The target is a DUF3293 domain-containing protein from a Xanthomonadales bacterium.

Target sequence: MNAIVRPVASREVELRRAFLGSRYQLQLAGEWLDLSLEESNRALLPWLSGDACWAVIGAVNPGARRYPERLNDRRHAALRARCRREGLVVWPARGMAADGSWVEAAWWLSCPDLRGIDHLACRFGQRAVIWGRGGGPAQLRGYPAFTAELDAK

Starting minibinder: DLDELKGLSDFTKFQALKVLYYELKDEYEDNGGKATKKQIKKVDKIYKEFKKLYKKVFEDNENEDFDEDGLYQLKKNYKNIKKLRKAMKK

Structure prediction before any mutation:
Amino acid sequence: MNAIVRPVASREVELRRAFLGSRYQLQLAGEWLDLSLEESNRALLPWLSGDACWAVIGAVNPGARRYPERLNDRRHAALRARCRREGLVVWPARGMAADGSWVEAAWWLSCPDLRGIDHLACRFGQRAVIWGRGGGPAQLRGYPAFTAELDAK
Amino acid sequence: DLDELKGLSDFTKFQALKVLYYELKDEYEDNGGKATKKQIKKVDKIYKEFKKLYKKVFEDNENEDFDEDGLYQLKKNYKNIKKLRKAMKK
Repeated sequence: MNAIVRPVASREVELRRAFLGSRYQLQLAGEWLDLSLEESNRALLPWLSGDACWAVIGAVNPGARRYPERLNDRRHAALRARCRREGLVVWPARGMAADGSWVEAAWWLSCPDLRGIDHLACRFGQRAVIWGRGGGPAQLRGYPAFTAELDAK
Repeated sequence: DLDELKGLSDFTKFQALKVLYYELKDEYEDNGGKATKKQIKKVDKIYKEFKKLYKKVFEDNENEDFDEDGLYQLKKNYKNIKKLRKAMKK
């Protein structure tokens, strides 16, 4: 059993810190480029249509919980397949620890708006994505779908 | 494959079942909303596993693994797989 005994809010703070302390990379033309959370990402502009939204979306380790590697590989492929069905072009991406202790495969893609990004993230049980608009800085977007919102129906 | 779910935590099993559900739904829609015998067999297997999780969590009160959002998603996806199964069997 991998049950969490801590309050949801405490785990949420820890997850946010982990996400914001991580590195995110996109592979363009065979090279890994860092996506900045604090500064502009102007290198993306040739690959974007206007002010399109873009995101690094993963399918692995849903709920930010460790998942068997074999099943993560299937989830990674399934996310790409879903993107292709929606007519979205994807590029290899990854999230990684600042010290290099772990790497998680992901996909970089662009959408006209955040709805497409949100749909994909929720379909694959992700707690957050890294996203941006145009050449702007990367931002964290969380998907707690949280307890308070569920109760407020 | 459902045999791969053996030994997984309830939350991990739920997330695997959710992807299998979406893949099956996509296949069903690609076939013009007409279920093959293989698809019907698969939806029955997925439904059975969702039902076991639903009963364990909500009827037996054995929730060790889901937060409030996870509970909402389990309930929602259990309804979704029931709808898909019903549609395939018409």

All structures and outcomes described here are computed predictions, not measurements.

## Variant 1: Q15Y

Q15Y, in the binder's first helix, is disfavored by the calculation relative to the starting design. Gln15 rests against target Pro62 and forms a backbone hydrogen bond with target Arg75. With tyrosine, the binder cannot be placed reliably, perhaps because the ring is too bulky here.

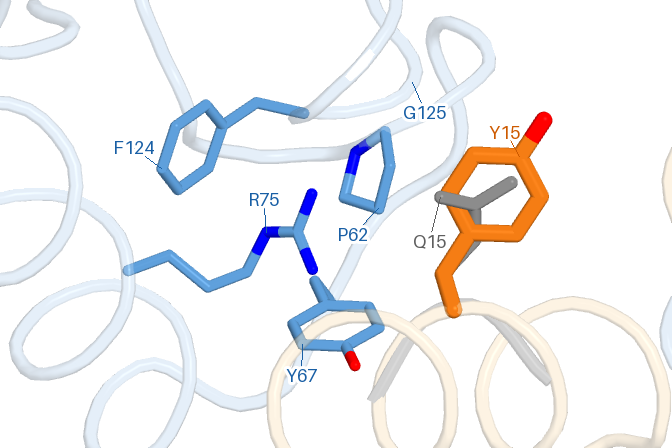
Q15Y overlaid on the earlier pose near target Pro62, Tyr67 and Arg75, with the old side chain gray, the new one orange and target residues blue. Dashes in these pictures mark polar contacts in a single prediction; only those that persist from model to model count as bonds in the text.

## Variant 2: D26W

The calculation also disfavors D26W, farther along that helix. Asp26 forms salt bridges with target Arg82, Arg85 and Arg123. Tryptophan offers this cluster no countercharge, which may explain why no dependable complex emerges.

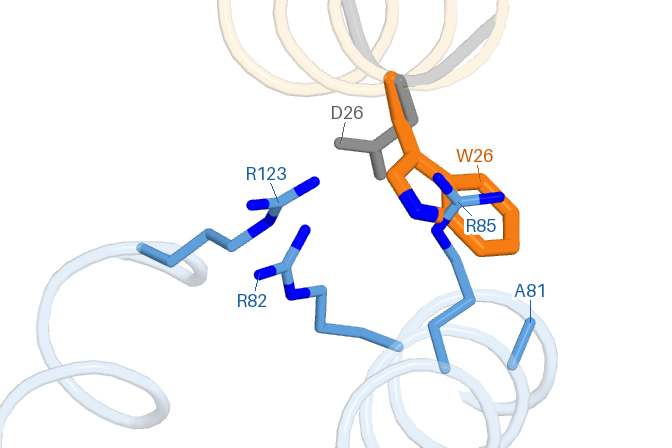
D26W overlaid on the earlier pose beside target Arg82, Arg85 and Arg123.

## Variant 3: E23P+Y72Q

E23P+Y72Q is disfavored. Glu23 pairs with target Arg74, whereas Tyr72, in the binder's third helix, has no persistent partner. Proline removes a charge and could distort the first helix, but the pose is uncertain and the two effects cannot be separated.

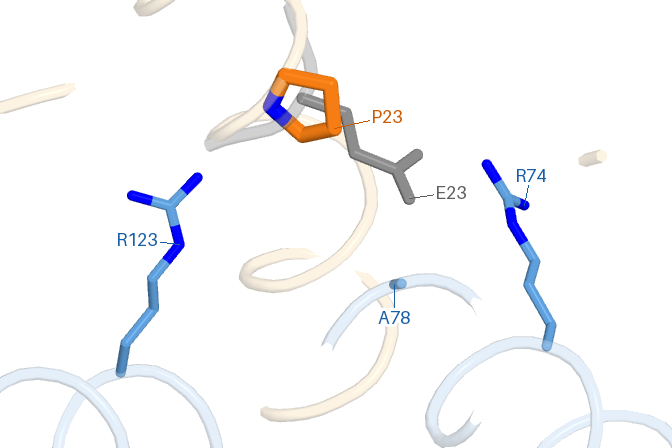
E23P overlaid on the earlier pose near target Arg74, Ala78 and Arg123.

## Variant 4: D65N+Y72F

The pair D65N+Y72F is likewise disfavored. Asp65, in a binder loop, holds target Arg65 through a salt bridge and a backbone hydrogen bond. The variant lacks both that charge and the Tyr72 hydroxyl, and its placement is too doubtful to show which matters.

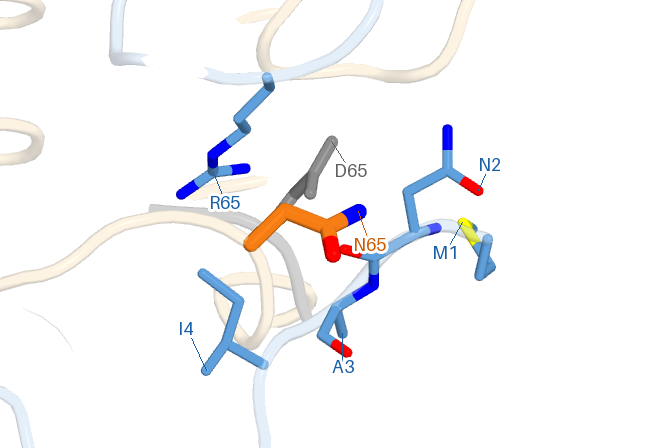
D65N overlaid on the earlier pose beside target Arg65.

## Variant 5: L20Q+D30E

L20Q+D30E, both in the first helix, is disfavored, so the starting design is retained. Leu20 only grazes target Arg74, while Asp30 pairs with target Arg85. Added polarity or a longer acid could be responsible, but there is no reliable pose to consult.

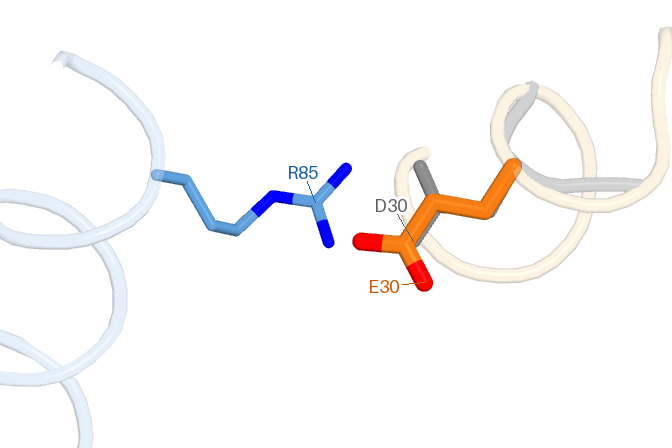
D30E overlaid on the earlier pose beside target Arg85.

## Variant 6: V19D+Y22F

V19D+Y22F, in the first helix, is strongly favored and becomes the best design so far. Where Val19 lies against target Phe124, Asp19 contacts target Arg75 and forms a salt bridge with it. Phe22, like tyrosine, rests on target Arg123. Backbone hydrogen bonds from binder Thr12 and Gln15 to target Tyr67 and Arg75 disappear. The new charge pair plausibly outweighs these losses, although neither substitution is tested alone.

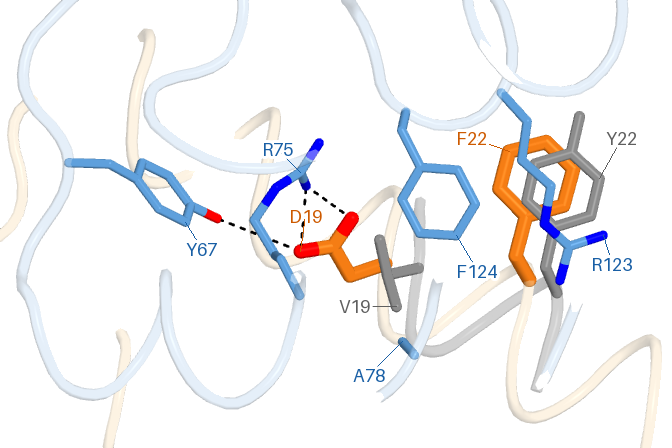
V19D+Y22F among target Arg75, Arg123 and Phe124.

## Variant 7: F11R

Near the start of the first helix, F11R is favored and carried forward. Phe11 contacts target Gly63 and Arg65, while Arg11 lies against target Arg65 and Tyr67, bringing like charges together. The binder shifts, its Asp65 releasing target Arg65 and its Glu4 leaving target Leu71. These contacts do not readily explain the gain.

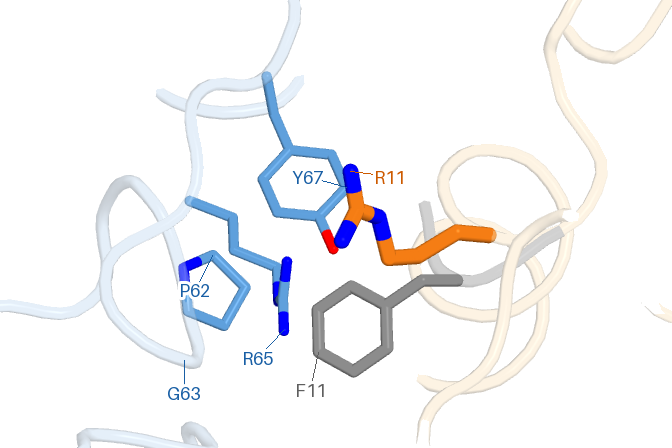
F11R beside target Gly63, Arg65 and Tyr67.

## Variant 8: K18R

The calculation favors K18R, which is also kept. By this stage Lys18, midway along the first helix, only brushes target Cys122, Arg123 and Gly125. Arg18 hydrogen-bonds to the backbone of target Cys122 and Arg123, probably because its broad guanidinium group can span neighboring carbonyls. Binder Tyr72 also gains contact with target Glu149.

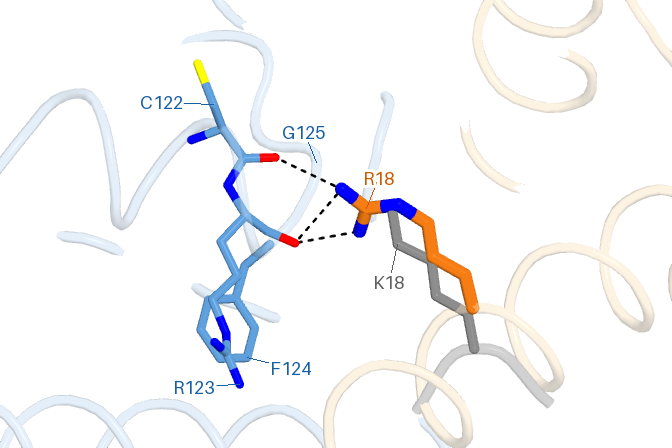
K18R beside target Cys122, Arg123 and Gly125.

## Variant 9: R11V

R11V is disfavored relative to the best design so far. Valine removes the like charge beside target Arg65, still contacts that residue and also reaches target Tyr67. The apparent relief of repulsion brings no net benefit, and the contacts leave the result unexplained.

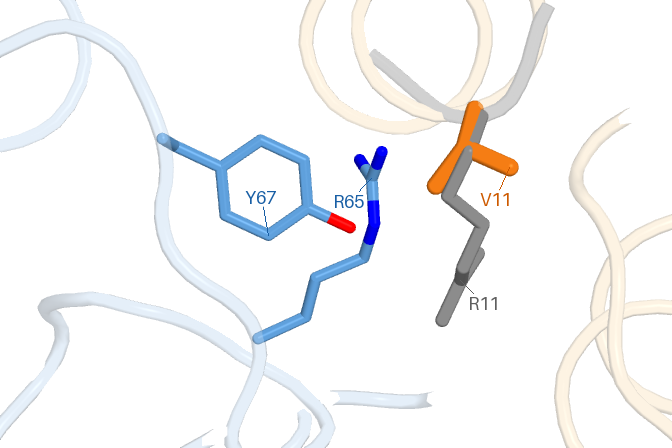
R11V beside target Arg65 and Tyr67.

## Variant 10: Y72F

On its own, Y72F is roughly neutral in the calculation and is not adopted. Tyr72 leans on target Glu149, whereas Phe72 merely skims target Phe146. Both the hydroxyl and that contact appear dispensable here.

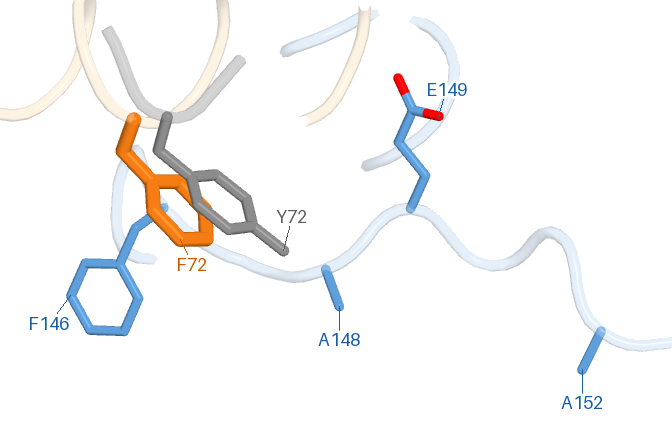
Y72F near target Phe146 and Glu149.

## Variant 11: F22K

F22K is strongly disfavored. Lysine trades the ring's contact with target Arg123 for a salt bridge to target Asp151. Binder Arg18 loses its bond to target Cys122, and binder Tyr72 leaves target Glu149. A new ion pair seemingly cannot replace a flat ring against arginine and the contacts it supports.

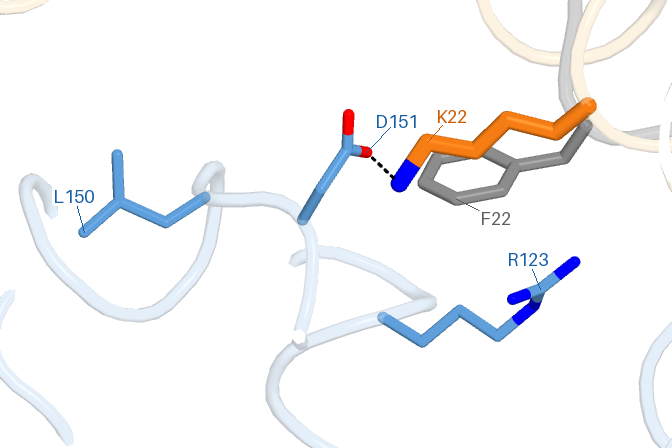
F22K near target Arg123 and Asp151.

## Variant 12: D26L

The calculation strongly disfavors D26L. Leucine resembles aspartate in shape but cannot form its salt bridges to target Arg82, Arg85 and Arg123, and no trustworthy pose results. Together with D26W, this suggests that the site needs negative charge.

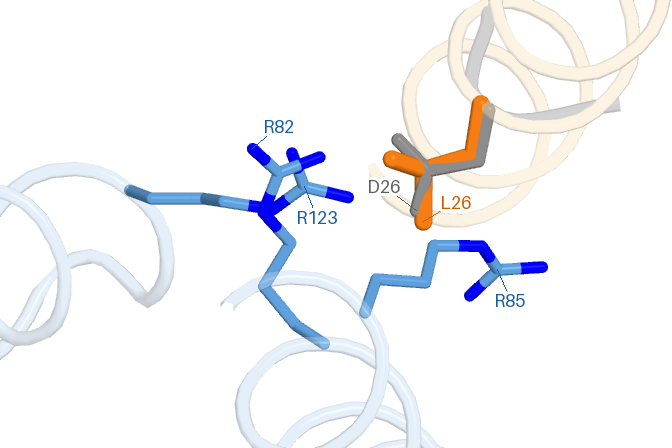
D26L overlaid on the earlier pose beside target Arg82, Arg85 and Arg123.

## Variant 13: R11K

R11K is disfavored. Lysine retains arginine's contact with target Arg65, touches target Tyr67 and adds a hydrogen bond to the backbone of target Arg66. The contacts again give no explanation, but positive charge alone does not seem to account for arginine's advantage.

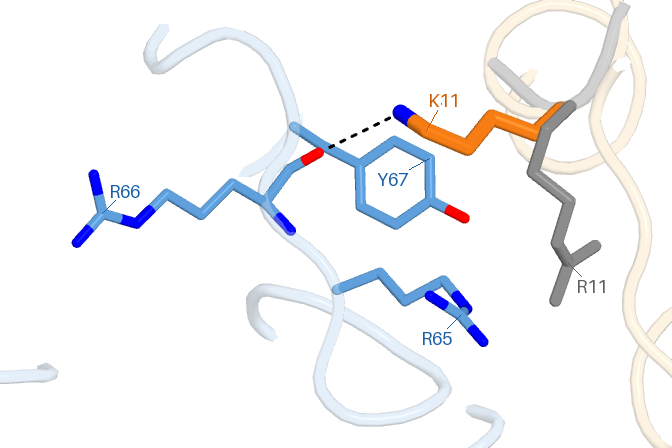
R11K beside target Arg65, Arg66 and Tyr67.

## Variant 14: F22D

F22D is heavily disfavored. Despite its complementary charge, aspartate hardly reaches target Arg123, the ring's partner. The binder moves, gaining contacts with target Tyr67 and Phe146, but its Arg18 loses the bonds to the target backbone. Size and shape seem more important at position 22 than charge pairing.

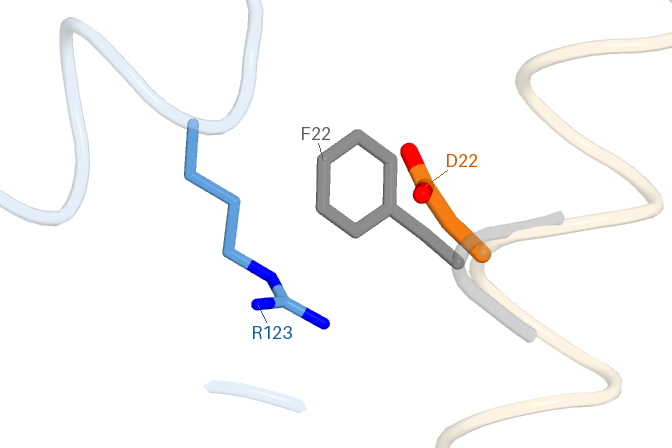
F22D beside target Arg123.

## Variant 15: R18A+F22M

R18A+F22M is disfavored by a wide margin. Alanine cannot reproduce arginine's hydrogen bonds and only brushes target Leu150, while Met22 keeps contact with target Arg123 and adds target Phe124 in a shifted pose. The missing bonds, the missing ring or both may be responsible.

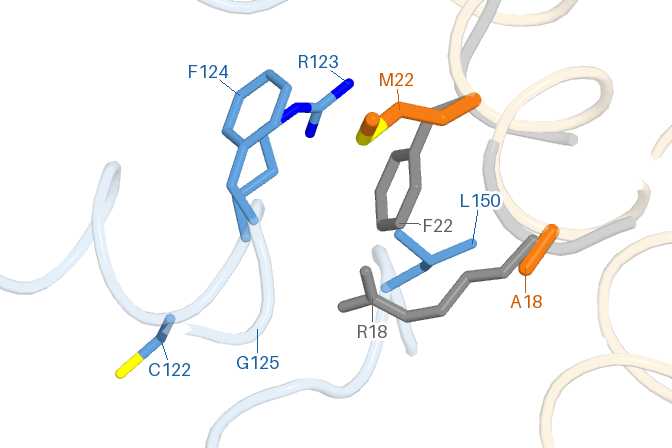
R18A+F22M near target Cys122, Arg123, Phe124 and Leu150.

## Variant 16: F22I+D26E

The calculation strongly disfavors F22I+D26E. Ile22 still meets target Arg123, and Glu26 preserves the salt bridges while leaning on target Arg82 instead of Arg85. Binder Arg18, however, loses its bond to target Cys122. Either substitution may disturb the local fit, even with the main partners retained.

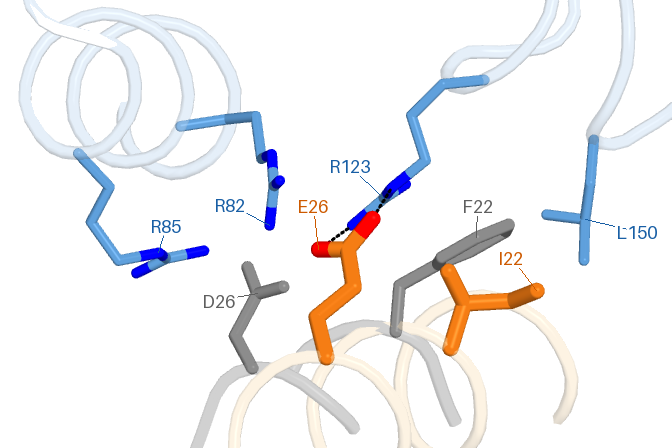
F22I+D26E among target Arg82, Arg85 and Arg123.

## Variant 17: T12E+G70E

T12E+G70E is favored and adopted. In the first helix, Glu12 keeps threonine's contacts with target Tyr67 and Pro68. In the third, Gly70 has no lasting partner, whereas Glu70 forms a salt bridge with target Arg65, possibly offsetting the nearby charge of binder Arg11. Binder Lys6 and Arg11 gain hydrogen bonds to target Arg70 and Tyr67, respectively, and binder Leu8 meets target Leu71. Each substitution's share of the gain is unresolved.

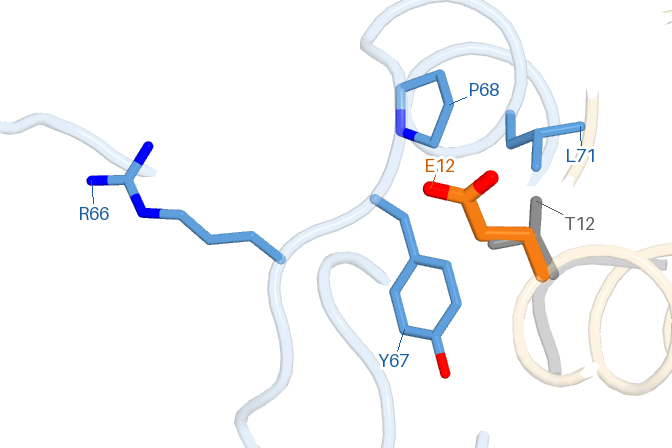
T12E beside target Tyr67, Pro68 and Leu71.

## The resulting design

The best design overall carries F11R+T12E+K18R+V19D+Y22F+G70E and is strongly favored over the start, with a confidently predicted interface.

Final sequence: DLDELKGLSDREKFQALRDLYFELKDEYEDNGGKATKKQIKKVDKIYKEFKKLYKKVFEDNENEDFDEDELYQLKKNYKNIKKLRKAMKK

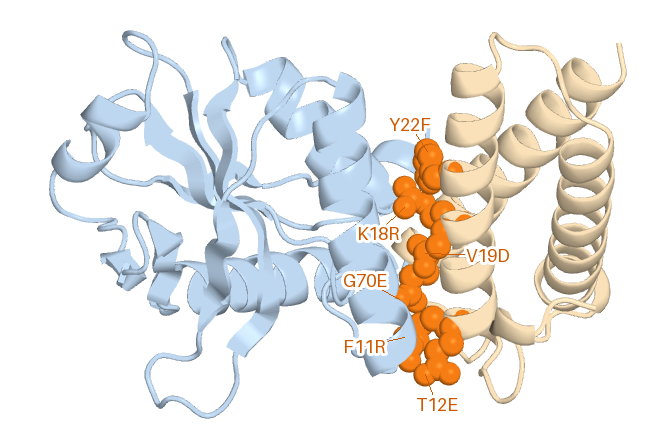
The final complex, with the target pale blue, the binder pale orange and side chains that differ from the start as orange spheres.

Against this arginine-rich surface, the predictions favor a first helix lined with acids: binder Asp19 for target Arg75, Glu23 for Arg74, Asp30 for Arg85, and Asp26 for the cluster of Arg82, Arg85 and Arg123. Beside these, they favor an arginine at position 18, bonding to the backbone of target Cys122 and Arg123, and an aromatic ring at 22, lying on Arg123. Along the target loop from Pro62 to Pro68, the preferred binder has Arg11 and Gln15, with Glu12 and Glu70 supported only as a pair. Position 72 accepts tyrosine or phenylalanine.

The predictions argue against hydrophobic residues at binder position 26, either charge at 22, tyrosine at 15, and valine or lysine at 11. Methionine or isoleucine at 22, proline at 23 and glutamate at 26 are suspect, though tested only in combination. An added salt bridge or hydrogen bond does not by itself improve predicted binding, and the fit around binder Arg18, Phe22 and Asp26 appears the most important feature to preserve.